# Nanobody variants against Listeria Lmo0474

A glutamate on a β-strand of the Listeria protein Lmo0474 placed a negative charge amid the valine, isoleucine and tyrosine side chains of the site examined here. Further acidic residues lay nearby, facing the nanobody's CDR2. All structures were computed, and every effect on binding came from a calculated assessment of the interface rather than an experiment.

Target sequence: MQNDMYNNIRLSVIQLIDSKKENLKENNIKLTIIKNEKDGYVVELDNDKCMAEIVVEEPTYTPYRYISFEVVSLMDGKVKIIYSWYDDETSQWSDIEKELNKGIQFLNNFKTMEQ

Starting nanobody: QVQLVETGGGLVQPGGSLRLSCTASGLILGGNFMNWVRQAPGKGLEWLSGITKYGGRTYYADSVKGRFTISRDNAKNTLYLQMNSLQPDDTAVYFCAKLKSDYDDYDDYDIAILYWGQGTQVTVSS

Computed backbone of the complex, before any changes:
Amino acid sequence: MQNDMYNNIRLSVIQLIDSKKENLKENNIKLTIIKNEKDGYVVELDNDKCMAEIVVEEPTYTPYRYISFEVVSLMDGKVKIIYSWYDDETSQWSDIEKELNKGIQFLNNFKTMEQ
Amino acid sequence: QVQLVETGGGLVQPGGSLRLSCTASGLILGGNFMNWVRQAPGKGLEWLSGITKYGGRTYYADSVKGRFTISRDNAKNTLYLQMNSLQPDDTAVYFCAKLKSDYDDYDDYDIAILYWGQGTQVTVSS
């Protein structure tokens, strides 16, 4: 039951990320699939000034149910989390889709906020 | 409560090498982005390096790029920093750190360190 939910969420995230490939390319965001297995889906996004990692897994020791999304700025040698989201037991797919889209938008917009 | 333990510091001559380790109690290195920072006497924290959970991306401050290498072993819940070509300016207490995920402090963009250990002293001297 819980494994079925995890698997459904993992597959839905894969499909969502796949649907965004062209848009990410148009915004000069490099997509790298680090892991695509039944026990985890991990992608990293990079645009030269910040990076992001989306992790979908059943974690052992982290503050999320299945999904972690962190966007980190690396400007000026100072590491700064500029967006983070972690799902919990109350998160529905609509919440997950909304937050994944929001985090990617932070990546897109951060290069324009550099001024 | 979470515990991070840094080890591997010591006294080394200029040009020497050290390998630092950071072992967690099993609560932290399951986290995504992990970091090394250092603090020289009387100075603020300096971020040195970061690594993604699965190690696909590594990042370095300009001051250590090419000399230091970050790595992690998630099965051992351990973060590493290989330090080569050490110079007197590298003298500091070194910490592994997890950045605080502060969703409520959105418009500041500064995230405090959530966890760090007691640190390990590195002294580079003749």

Residues are numbered sequentially along each chain, not by an antibody scheme. Every mutation was made in the nanobody, and each mutant was compared with its parent, the best design up to that point.

1. Y109F removed the hydroxyl from a CDR3 tyrosine that rested against target K80. The mutation was predicted to be harmless but no help, and the parent was kept. F109 found no lasting partner and binder L99 lost contact with target V79, suggesting that neither contact contributed much.

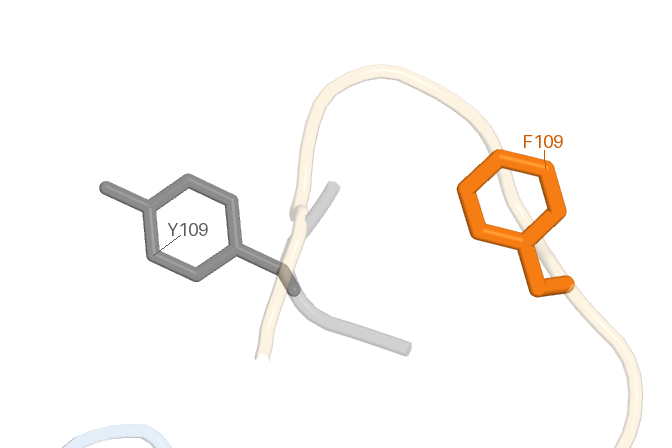
Y109F, with the old binder laid onto the new pose, the old side chain gray and the new orange; target residues, blue in close-ups, are too distant to be drawn. Only one of the repeated predictions is pictured each time, with dashes for its possible hydrogen bonds; the text counts only contacts that most of the models share.

2. G31F put an aromatic ring on a CDR1 glycine that only grazed target T62. The mutant scored above the parent and replaced it. F31 lay against target P63 and Y86, probably covering ring surfaces that glycine could not reach.

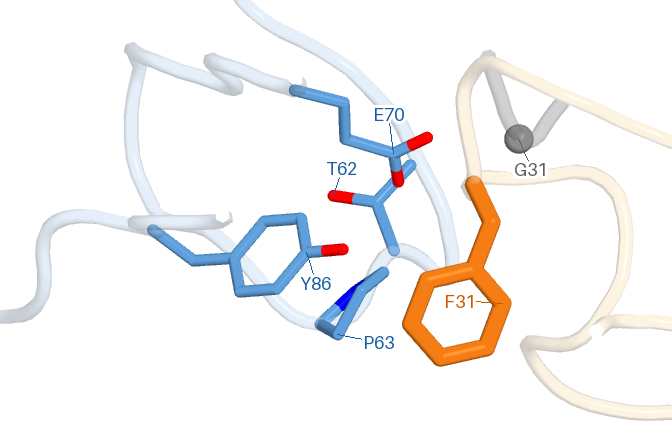
G31F with target T62, P63, E70 and Y86.

3. F33R replaced a CDR1 phenylalanine that sat on target V72 and V79 and hydrogen-bonded through its backbone to target E70. It was predicted to be very harmful and was discarded. The complex could not be modelled reliably, plausibly because the valines offered nothing to compensate a buried charge.

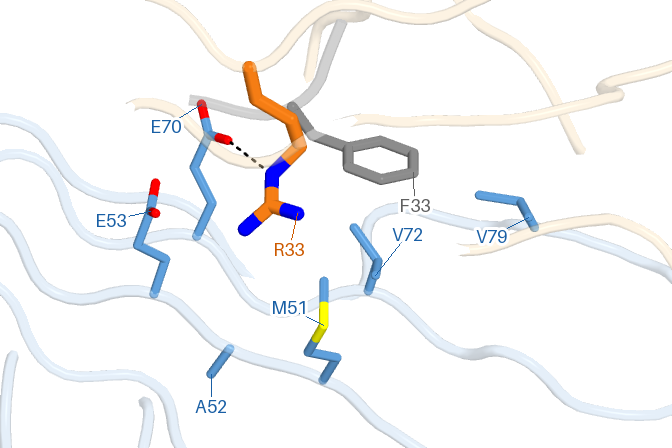
F33R with target M51, E70, V72 and V79.

4. K98F exchanged the CDR3 lysine that formed a salt bridge with target E70 for phenylalanine. This mutant scored far below the parent, which was retained. No dependable binding arrangement emerged; leaving the glutamate without its countercharge was a likely cause.

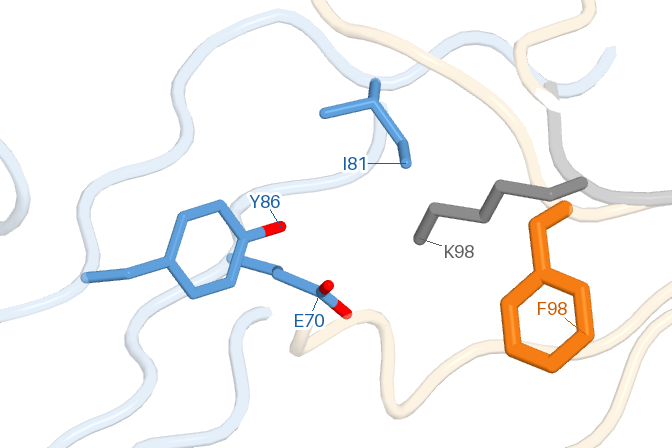
K98F with target E70, I81 and Y86.

5. N32D altered a CDR1 asparagine that hydrogen-bonded to target S68, to the backbone of target E53 and, through its own backbone, to target E70. The mutation was predicted to be harmful and was dropped. The aspartate sat close to E70, suggesting repulsion between the carboxylates. Binder Y54 also lost a backbone hydrogen bond to target E53, although framework W47 gained contact with target G77.

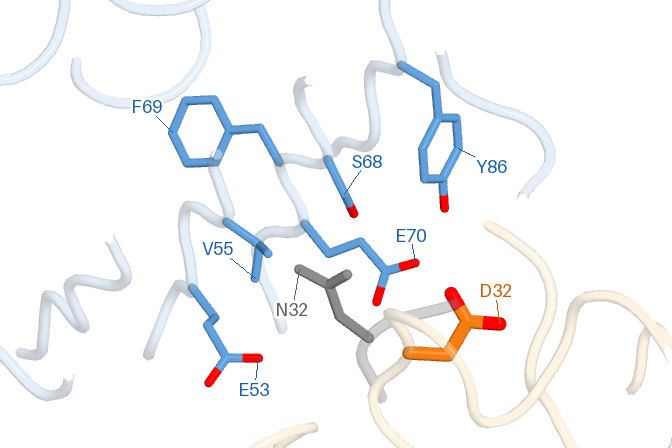
N32D with target E53, S68 and E70.

6. N32P/S101P introduced prolines at that asparagine and at a CDR3 serine hydrogen-bonded to the backbone of target I81. The pair scored level with the parent and was not adopted. P32 nestled against target Y64, S68 and E70, and P101 against target I81. Packing may have offset the lost hydrogen bonds, but the individual effects were unresolved.

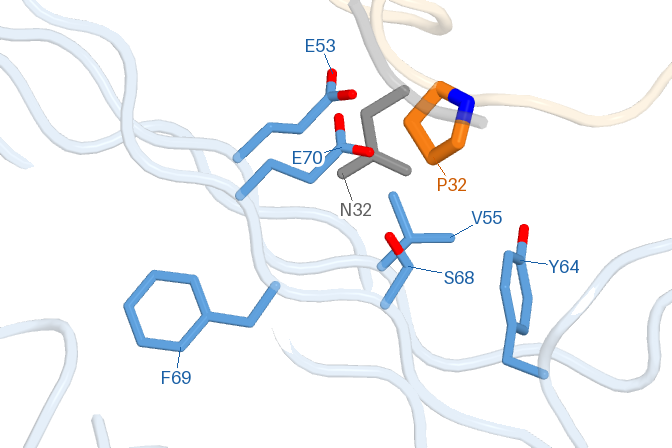
N32P with target Y64, S68 and E70.

7. K98W placed tryptophan at the CDR3 lysine paired with target E70. It was predicted to be strongly harmful, so lysine stayed. The indole only brushed target E70 and Y86, and binder L27 and Y109 lost contacts. As with phenylalanine, aromatic bulk apparently could not substitute for the salt bridge.

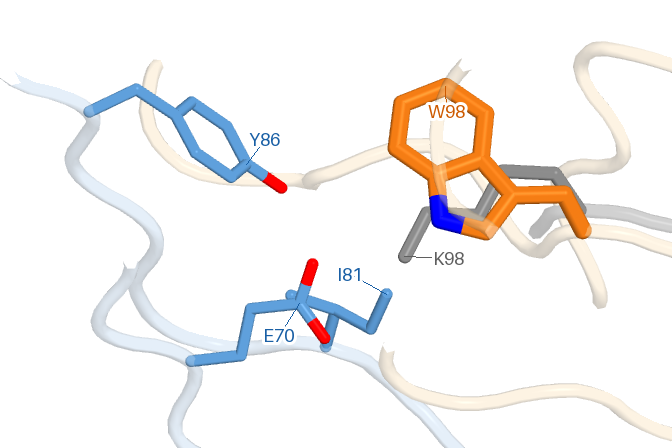
K98W with target E70, I81 and Y86.

8. R57K/S101P changed a CDR2 arginine salt-bridged to target D46, together with the serine bonded to the backbone of target I81. Scoring above the parent, this mutant took its place. K57 kept the bridge and leaned on target E44, while P101 rested on I81. Lysine may have fitted the acidic patch better, or proline may have stiffened CDR3; this comparison could not separate them.

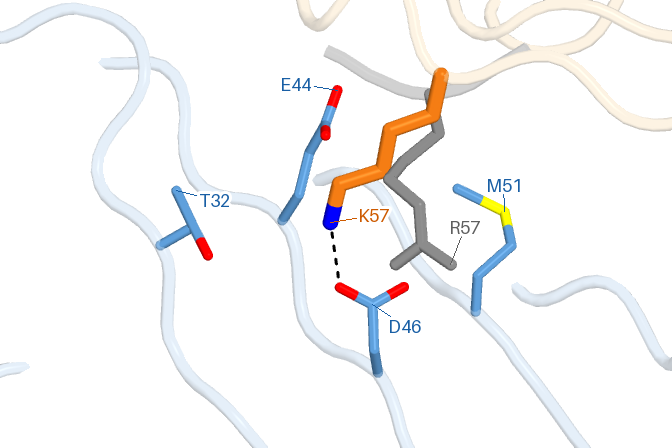
R57K with target T32, E44, D46 and M51.

9. L27Y/G55Y installed tyrosines at a CDR1 leucine lying on target Y61 and a CDR2 glycine in slight contact with target E44 and E53. The combination was predicted to be harmful and was set aside. Y27 still touched Y61, and Y55 reached target I34 and E44, but binder T52 lost its hydrogen bond to E44 and binder L99 left target V79. Crowding was a possible cause, though neither tyrosine could be blamed alone.

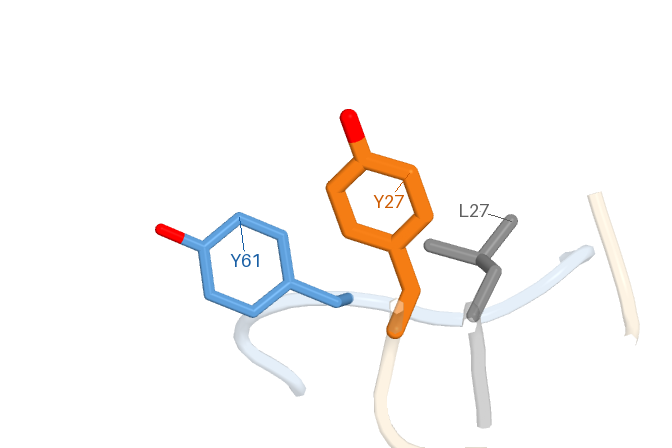
L27Y with target Y61.

10. F31H/D107W altered two residues with only marginal contacts in this parent, F31 of CDR1 with target E70 and D107 of CDR3 with target K78. The mutant scored far below the parent and was rejected. It could not be placed on the target with confidence, and the sparse original contacts did not explain so large a decline.

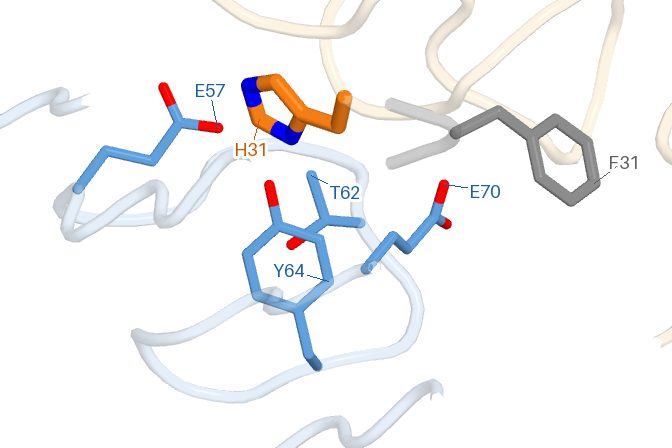
F31H laid onto the earlier design's pose, with target E57, T62, Y64 and E70.

11. K57H substituted histidine for the CDR2 lysine that touched target E44 and formed a salt bridge with target D46. The change was predicted to be harmless, without gain, and lysine remained. H57 hydrogen-bonded to both acids, which presumably made up for the lost bridge.

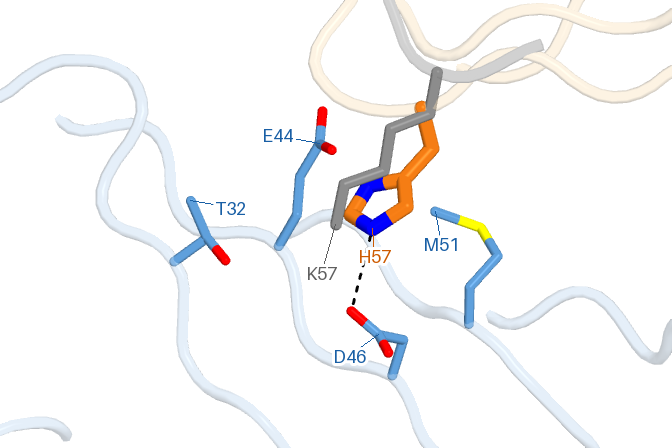
K57H with target T32, E44, D46 and M51.

12. N32P/Y103D replaced the CDR1 asparagine bonded to target E53, S68 and E70, along with a CDR3 tyrosine resting on target I82. It scored below the parent and went no further. P32 touched S68 and E70 without the hydrogen bonds, and D103 had no persistent contact. Because P32 had been tolerated in mutant 6, loss of the tyrosine's packing was a plausible cause, but it was not tested alone.

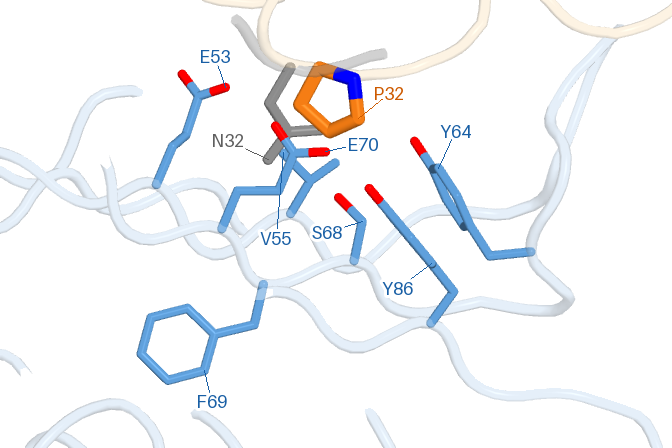
N32P with target E53, S68, E70 and Y86.

13. F31L put leucine in place of the CDR1 phenylalanine, which in this parent merely skimmed target E70. The mutation was predicted to be harmful, and phenylalanine was kept. L31 lay on target P63 and Y86, as F31 had in mutant 2, so the contacts did not account for the difference. A flat ring may have suited that surface better.

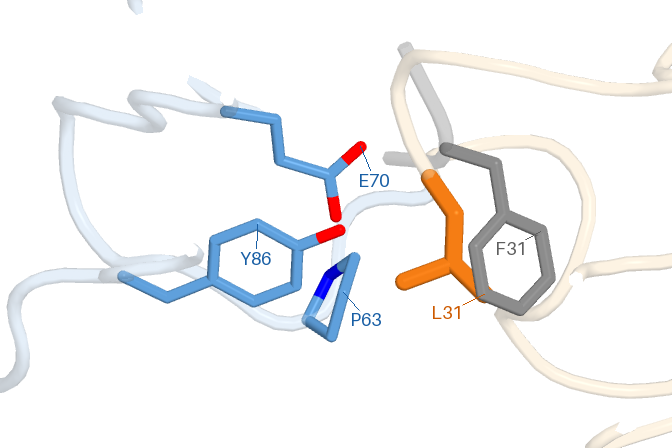
F31L with target P63, E70 and Y86.

14. G56S added a small polar side chain to a CDR2 glycine that had no consistent contact with the target. The mutant scored above the parent and was carried forward. S56 hydrogen-bonded to target E44, while binder T52 gave up its bond to that residue. Binder K53 took over contact with target V55 from binder Y54, which also lost its backbone bond to target E53. The serine hydroxyl may have seated the loop more favorably along the acidic strand.

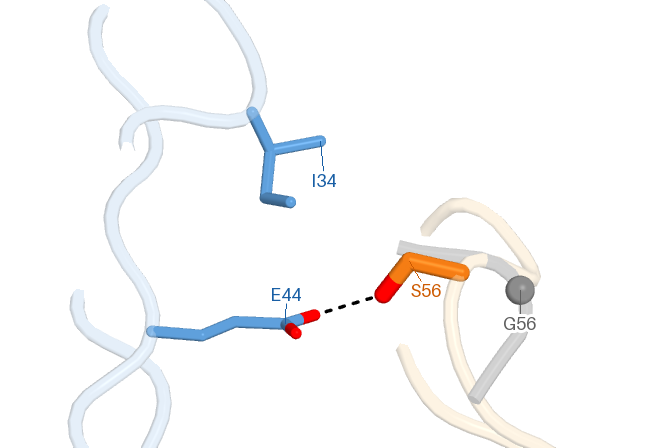
G56S with target I34 and E44.

15. K57R restored arginine where the CDR2 lysine now formed salt bridges with both target E44 and D46. The reversion scored below the parent and was not kept. R57 preserved both bridges but came near target K30, so the longer side chain probably met repulsion that lysine and histidine avoided. A new salt bridge between binder D102 and target K80 evidently did not compensate. This comparison isolated a predicted preference for lysine over arginine, at least beside S56.

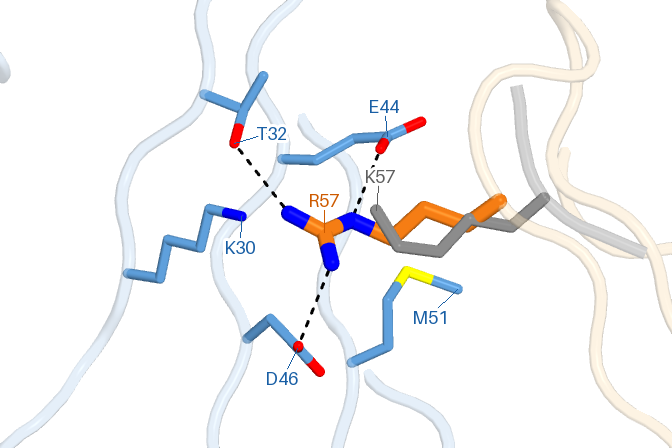
K57R with target K30, E44 and D46.

16. Y54R replaced a CDR2 tyrosine that lay against target V42 and hydrogen-bonded to target E57. It was predicted to be severely harmful, and the parent stood. No trustworthy model of the complex resulted. Although arginine can pair with glutamate, it probably could not reproduce the ring's fit against the valine.

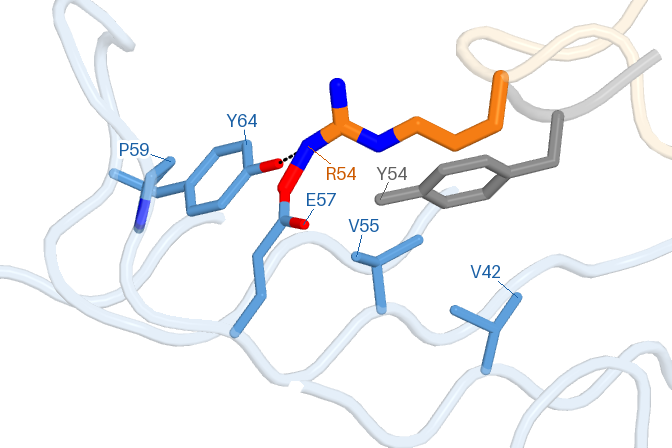
Y54R with target V42, V55, E57 and Y64.

The best design was mutant 14, which carried G31F/G56S/R57K/S101P. It scored far above the starting nanobody, and its interface was predicted with confidence.

Best design: QVQLVETGGGLVQPGGSLRLSCTASGLILGFNFMNWVRQAPGKGLEWLSGITKYGSKTYYADSVKGRFTISRDNAKNTLYLQMNSLQPDDTAVYFCAKLKPDYDDYDDYDIAILYWGQGTQVTVSS

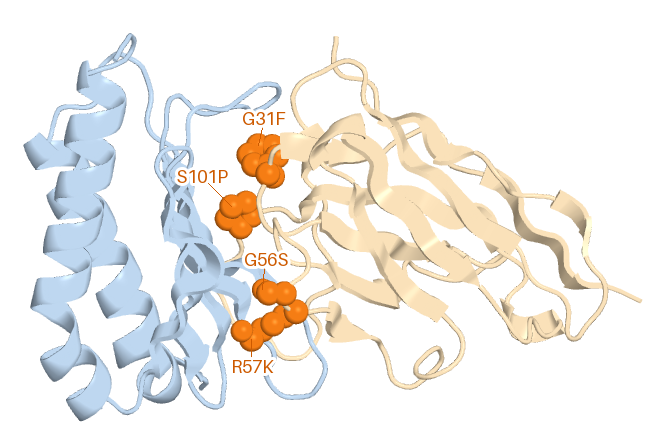
The whole final complex, with the target pale blue, the binder pale orange and the side chains that differ from the start as orange spheres.

Overall, the predictions favored a binder that met the target's acids with positive or hydrogen-bonding groups and covered the neighboring nonpolar patches with aromatic rings. Target E70 was best served by lysine at binder position 98 and an uncharged residue at 32. Target E44 and D46 suited serine at 56 and lysine at 57, where histidine was also tolerated. The preferred rings were binder F31 on target P63 and Y86, binder F33 on target V72 and V79, and binder Y54 between target V42 and E57. Binder K53 paired with target E57, and binder L99, P101 and Y103 covered target V79, I81 and I82, although none of these four positions was mutated alone. The predictions disfavored arginine at 33 or 54 and aromatic residues at 98 most strongly, and also weighed against aspartate at 32, leucine in place of F31, and arginine in place of K57.